Client: The target is a phage tail assembly chaperone from Eubacteriales.

Target sequence: MEKGKKLTLEALLAKKEQREAAKYEISQVNIPSLGGYLQLEKIPLTRVAAMMDQIDGESMTENLDFNVRLIYACCPMMKNKELQAAYQVSEPTDIVCAVLDDNMGDINLIVSAILSMYGLSDSDNLKTSIKN

Starting minibinder: DRILEEIDKLLEEIDKEPDTPITRSLKRILEIIKDRIEKGEITEEDAERALEEARKAFKASDKKDLVDRYVYIMSGNIIMEILMNAQ

Here is the predicted structure of the unmutated complex.
Amino acid sequence: MEKGKKLTLEALLAKKEQREAAKYEISQVNIPSLGGYLQLEKIPLTRVAAMMDQIDGESMTENLDFNVRLIYACCPMMKNKELQAAYQVSEPTDIVCAVLDDNMGDINLIVSAILSMYGLSDSDNLKTSIKN
Amino acid sequence: DRILEEIDKLLEEIDKEPDTPITRSLKRILEIIKDRIEKGEITEEDAERALEEARKAFKASDKKDLVDRYVYIMSGNIIMEILMNAQ
Repeated sequence: MEKGKKLTLEALLAKKEQREAAKYEISQVNIPSLGGYLQLEKIPLTRVAAMMDQIDGESMTENLDFNVRLIYACCPMMKNKELQAAYQVSEPTDIVCAVLDDNMGDINLIVSAILSMYGLSDSDNLKTSIKN
Repeated sequence: DRILEEIDKLLEEIDKEPDTPITRSLKRILEIIKDRIEKGEITEEDAERALEEARKAFKASDKKDLVDRYVYIMSGNIIMEILMNAQ
């Protein structure tokens, strides 16, 4: 285990190559209610932070708008036009709630999986995650 | 019964803070939880979970770093999931 070693330029350059070679290993979220998984794609952290900054907190229903936008941005299947046409959505982002049948548990599961790609995890463990 | 007292304590703590969109939203949600408990429309387990998430959301409401925003959003998501499932 190389945990604790001082990072060198060579190690950081090797990590860049390693991540590029492994980009076919796509982040996934298993959705038991649908009997399968969805592939996830990382967007820049700055876009995620900007989406979070748009919530002013006046109503917790604003969280649903954030959840829908985050899932749409990070889940390539939601952008599939054949899927959107099959569900007859008026706006492309309506596909998120339509495919998930307004299941808040599934929506929250996917949002949690997306945010975990950025090191944001269960709030009970955030202090430990921050230290690491 | 005990949960109602704990909700009232949290409401008192929130009342010590400035009246903002965030504090108004937290108080409204806590009042909804109280109403559901009084009408027997929410289980004790769900009510305790919703209260704990409200506490996390309140604690995160004043801080503006990414972790606090994450906690506020995810706690709100869990509360809404509980309330919508309890119908």

Consultant: All structures and binding outcomes here are computed predictions, not measurements.

Client: What does K56L/N77F do to the starting binder?

Consultant: The mutant ranks lower, and no reliable binding pose emerges. Originally, K56 in binder helix 3 forms a salt bridge with target D124, while N77 in helix 4 hydrogen-bonds to target N63, N67 and N108. Neither leucine nor phenylalanine can supply those side-chain bonds, so either loss could be responsible.

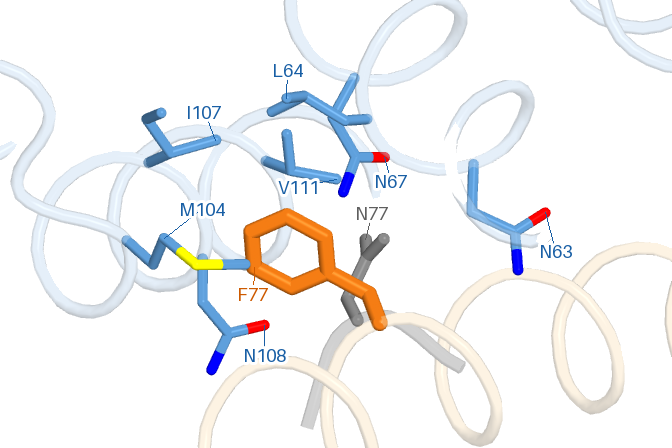
Binder N77F near target N63, N67 and N108, with the old side chain gray, the new one orange and target residues blue. Dashes in these pictures mark polar contacts in a single prediction; a bond that most other predictions lack is treated as absent in the text.

Client: How about R28Q/R69S?

Consultant: It ranks about level with the start, which remains the running best. Position 28, in binder helix 2, only grazes the target before and after. In helix 4, serine keeps R69's packing against target M52 but gives up its salt bridge to D53, suggesting that this charge pair is dispensable.

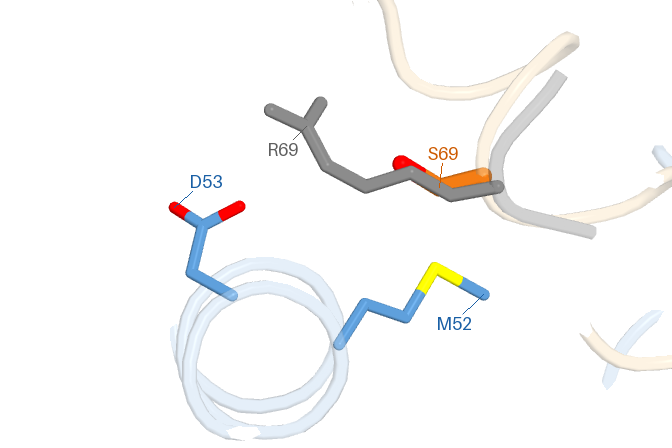
Binder R69S beside target M52 and D53.

Client: What happens with K56F/L66I?

Consultant: The modelled interface is essentially no better or worse, so neither substitution is kept. F56 trades the salt bridge with target D124 for packing on K127. In binder helix 4, I66 retains target M52 and L120 but loses leucine's reach to L45 and A49. New contacts with target K127 may compensate. Since the D124 bridge can go, N77F becomes the likelier cause of the earlier drop.

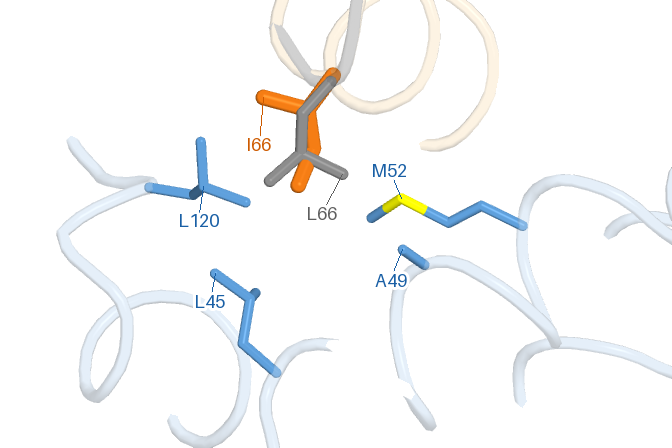
Binder L66I among target L45, A49, M52 and L120.

Client: And I73T/N77I, both in helix 4?

Consultant: This one scores far below the start, with no trustworthy pose. Binder I73 normally nestles against target M52, I55 and F66, and threonine is smaller and more polar than that hydrophobic patch would seem to suit. Isoleucine at 77, meanwhile, cannot make asparagine's side-chain hydrogen bonds. Their separate effects are unknown.

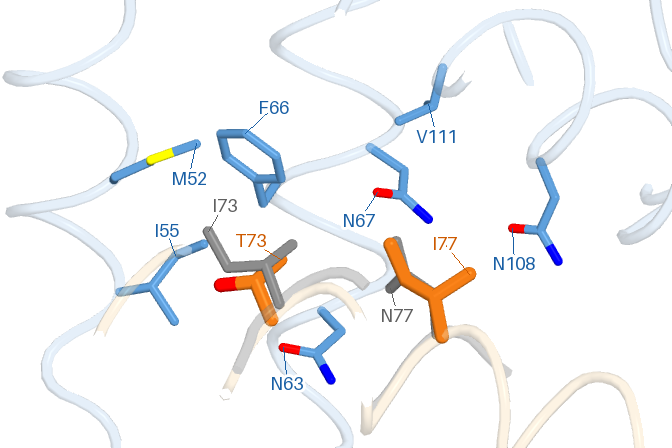
Binder I73T/N77I with target M52, I55, N63, F66 and N67.

Client: Where does M74K/E81N land?

Consultant: It is a much poorer predicted binder, and its placement is uncertain. In the start's helix 4, M74 rests on target S112, while E81 lies against M104 and G105 and hydrogen-bonds to N108. Lysine may bring a charge into a sheltered spot, and asparagine may be too short to stand in for glutamate.

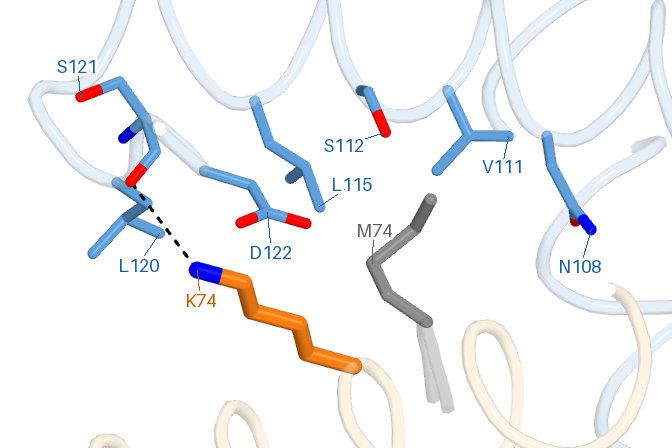
Binder M74K near target N108, V111, S112 and L115.

Client: What comes of N77Q/M80Q?

Consultant: The modelled interface deteriorates sharply, leaving no dependable pose. Glutamine preserves the amide of binder N77, but its extra carbon could misalign the bonds to target N63 and N67. One turn along, M80 packs against target M60 and T61, where a polar replacement may also be costly.

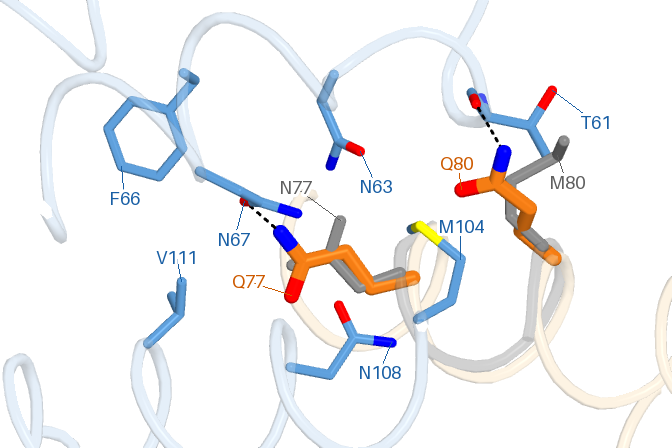
Binder N77Q/M80Q with target T61, N63, N67, M104 and N108.

Client: How does P21D/I29G/I78M fare?

Consultant: It ranks worse than the start and cannot be placed with confidence. In binder helix 2, P21 sits against target E58 and I29 brushes M60; in helix 4, I78 just reaches target N108. Aspartate might be repelled by the acidic target loop around E58, and glycine might weaken helix 2, but these remain inferences.

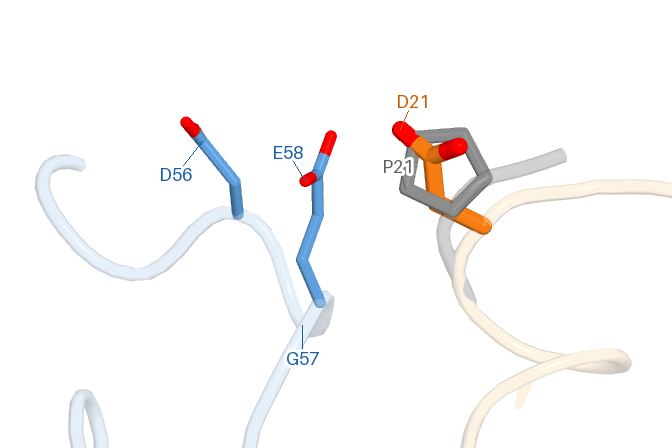
Binder P21D beside target D56, G57 and E58.

Client: What about D46N/R69K?

Consultant: This mutant ranks far higher and becomes the running best, carrying both substitutions forward. Binder position 46, in helix 3, has no persistent target contact in either form. K69 keeps the salt bridge to target D53, though arginine's packing on M52 drops away. The contacts do not explain so large a gain. Removing a negative charge might help against an acidic target, but neither substitution can be credited alone.

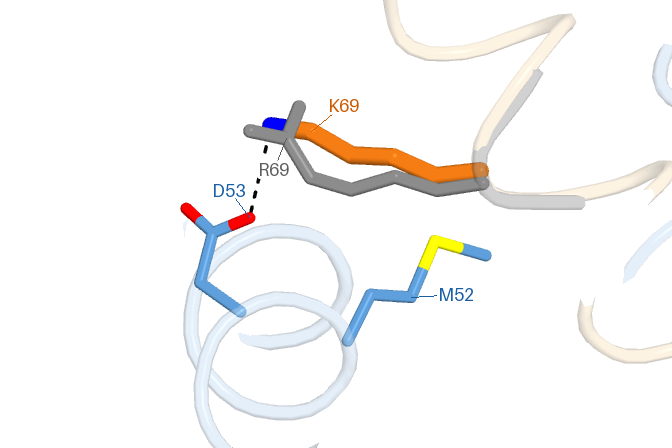
Binder R69K next to target M52 and D53.

Client: On that background, what does Y70Q/G76N do?

Consultant: It scores well below the running best. In binder helix 4, Y70 packs against target L115, L120, S121 and L126. Glutamine keeps only L120 of these, while hydrogen-bonding to its backbone and to S123. N76 only skims target N63, much as glycine did. Binder L66 also loses target M52 and L120, and I73 loses its backbone bond to N63, so the helix may sit less well overall.

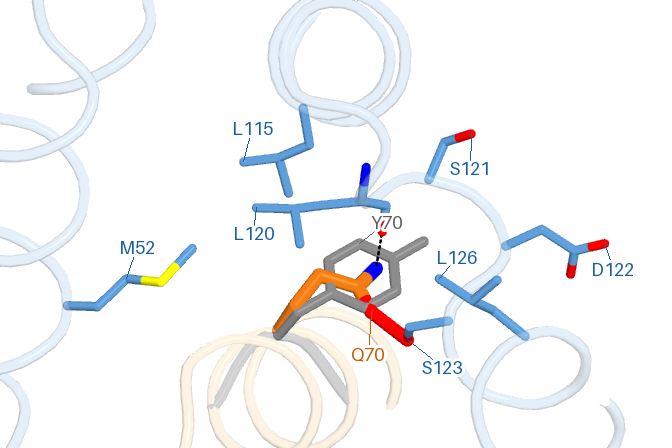
Binder Y70Q with target L115, L120, S121, S123 and L126.

Client: And Y70R/N77S/E81K?

Consultant: It ranks much worse, with no credible pose. Arginine puts a charge where binder Y70 meets target leucines, serine may be too short for N77's bonds to target N63 and N67, and lysine cannot accept a hydrogen bond from target N108 as E81 can. Any of these could contribute.

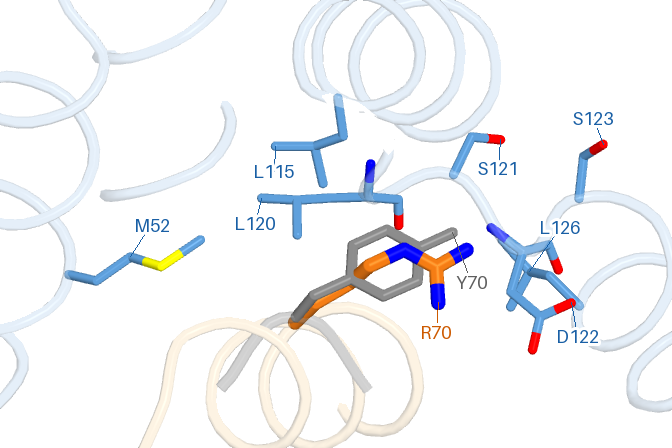
Binder Y70R near target M52, L115, L120 and L126.

Client: What is the result for I22P/S25N, in helix 2?

Consultant: The modelled interface improves, and this becomes the running best. Proline, like isoleucine, makes only glancing contact with target D56 and G57. Where serine simply rested on target E58, N25 also packs on S59 and hydrogen-bonds to the backbone of G57. Binder R24, K63 and Y72 gain contacts with the same loop. An amide plausibly suits its exposed backbone, although proline may help by shaping the start of the helix.

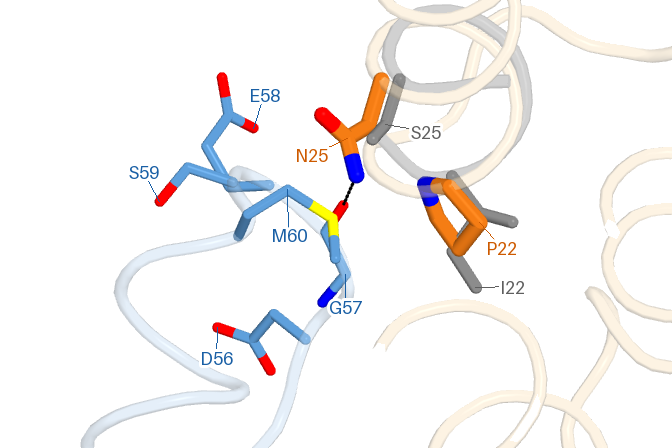
Binder I22P/S25N along the target loop from D56 to M60.

Client: How does R49I/I78T compare?

Consultant: Its rank is practically unchanged, so it is not adopted. Binder position 49, in helix 3, stays out of regular contact, and threonine at 78 grazes target N108 just as isoleucine did. Binder Y70 adds a hydrogen bond to the backbone of target D122, with no evident benefit.

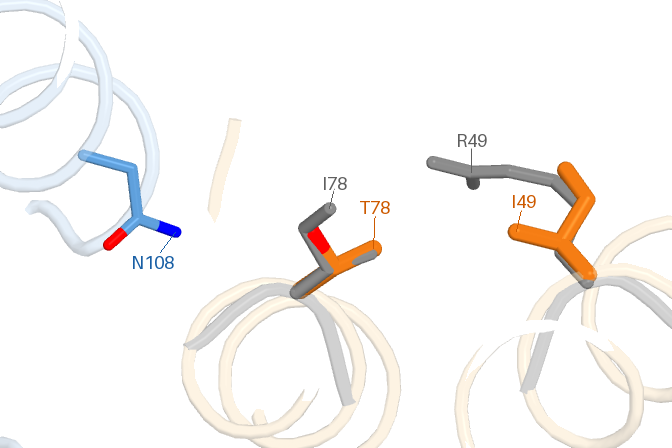
Binder R49I/I78T, with target N108 drawn.

Client: What does Y70A/G76L/I78E bring?

Consultant: It is a better predicted binder and takes over as the running best. Alanine surrenders tyrosine's broad packing, retaining only slight contact with target M52 and L120. However, L76 packs on target M60 and N63, which glycine scarcely reached, and E78 turns a marginal contact with N108 into a hydrogen bond. Binder I79 also gains target M60. These additions may outweigh the lost ring, and leucine favors a helix more than glycine does. Evidently Y70 is not essential here, so its loss alone may not explain the earlier declines.

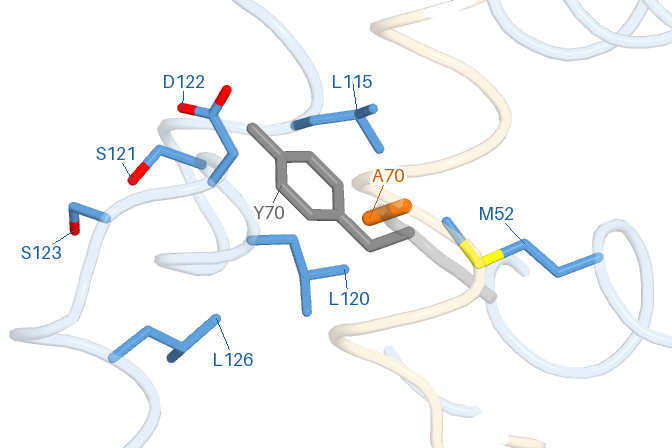
Binder Y70A with target M52, L115, L120 and L126.

Client: What follows from E78Y/I79K?

Consultant: The mutant ranks far lower, and the prediction settles on no convincing pose. It replaces binder E78, which hydrogen-bonds to target N108, with a bulky ring, and I79, which packs on target M60, with a charged residue. Position 78 has already accommodated isoleucine and threonine, so crowding or the charge beside M60 seems a likelier cause than the lost bond alone.

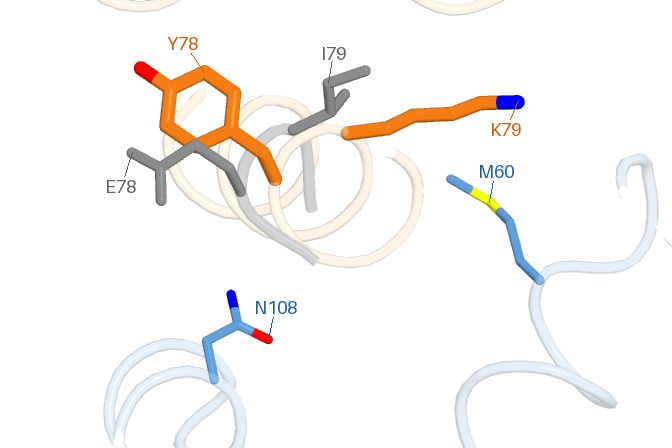
Binder E78Y/I79K near target M60 and N108.

Client: And R28K/M84A?

Consultant: It scores about even with the running best, which stays in place. K28 lacks the hydrogen bond that binder R28 now makes to the backbone of target E58. Near the end of helix 4, alanine loses most of M84's packing on target M104. Both contacts appear to be peripheral.

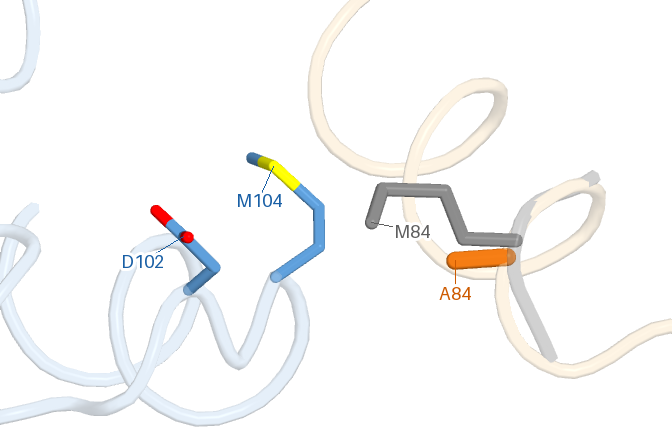
Binder M84A beside target D102 and M104.

Client: What does D15S/D65S do?

Consultant: The modelled interface deteriorates badly, and the pose becomes uncertain. Neither binder D15, in helix 1, nor D65, in the loop before helix 4, has a lasting target contact, so contacts offer no explanation. They may support the binder's own fold, since aspartate often stabilizes the start of a helix. Removing negative charge is clearly no general recipe.

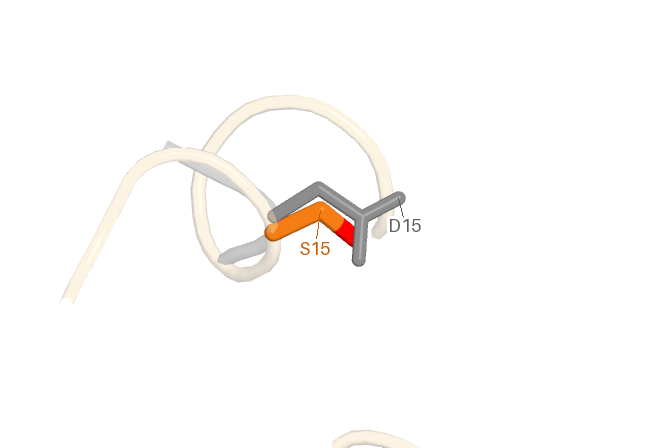
Binder D15S, with the mutant laid onto the earlier design's pose and no target residue close enough to draw.

Client: How does R24L/N25S/M80L turn out?

Consultant: It is a far poorer predicted binder than the running best. Binder position 24 has no consistent target contact before or after. Serine at 25 hydrogen-bonds to the backbone of target E58 instead of G57 and loses S59. L80 keeps methionine's partners, target M60 and M104, but binder L76 and I79 both lose M60. A looser hold on that loop may account for the drop, though no single substitution is isolated.

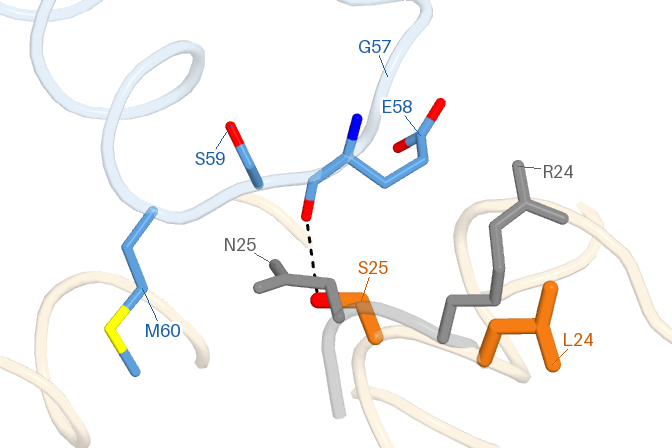
Binder R24L/N25S by target G57, E58, S59 and M60.

Client: Which design is best overall?

Consultant: The one carrying I22P/S25N/D46N/R69K/Y70A/G76L/I78E. It ranks far above the start, and its interface is predicted with confidence.

Final sequence: DRILEEIDKLLEEIDKEPDTPPTRNLKRILEIIKDRIEKGEITEENAERALEEARKAFKASDKKDLVDKAVYIMSLNEIMEILMNAQ

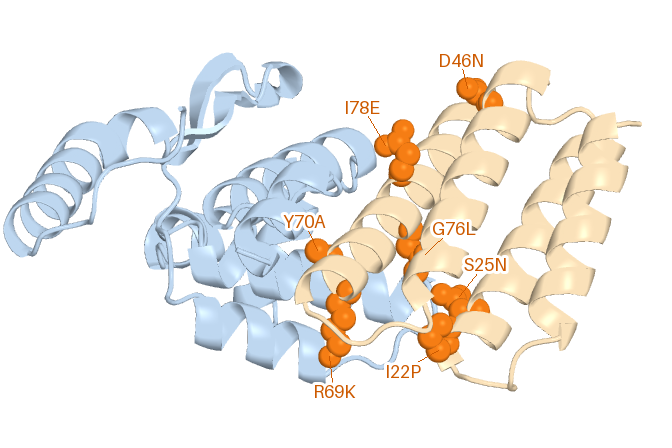
The whole final complex, with the target pale blue, the binder pale orange and side chains that differ from the start as orange spheres.

Client: So what does this target want from a binder?

Consultant: The predictions favor a helix with hydrophobic side chains around a polar center, though every inference rests on combined substitutions. In binder helix 4, L66 covers target L45, A49, M52 and L120; I73 meets M52, I55 and F66; and M74 rests on S112 and L115. Binder L76, I79 and M80 gather around target M60, with M80 also reaching M104.

At the polar center, the predictions favor binder N77 for target N63 and N67, and glutamates at 78 and 81 for target N108. Lysine suits binder position 69, opposite target D53, although that salt bridge looks optional. In helix 2, proline at 22 and asparagine at 25 are favored together, with the amide bonding to the backbone of target G57. Binder positions 28, 56 and 84 look tolerant, and 70 can be small when L76 and E78 are present.

The predictions argue against replacing binder N77, since every mutant that does so ranks lower. They also discourage polar or charged residues at binder positions 73, 74, 79 and 80, and replacing D15 and D65 together, even though neither steadily touches the target.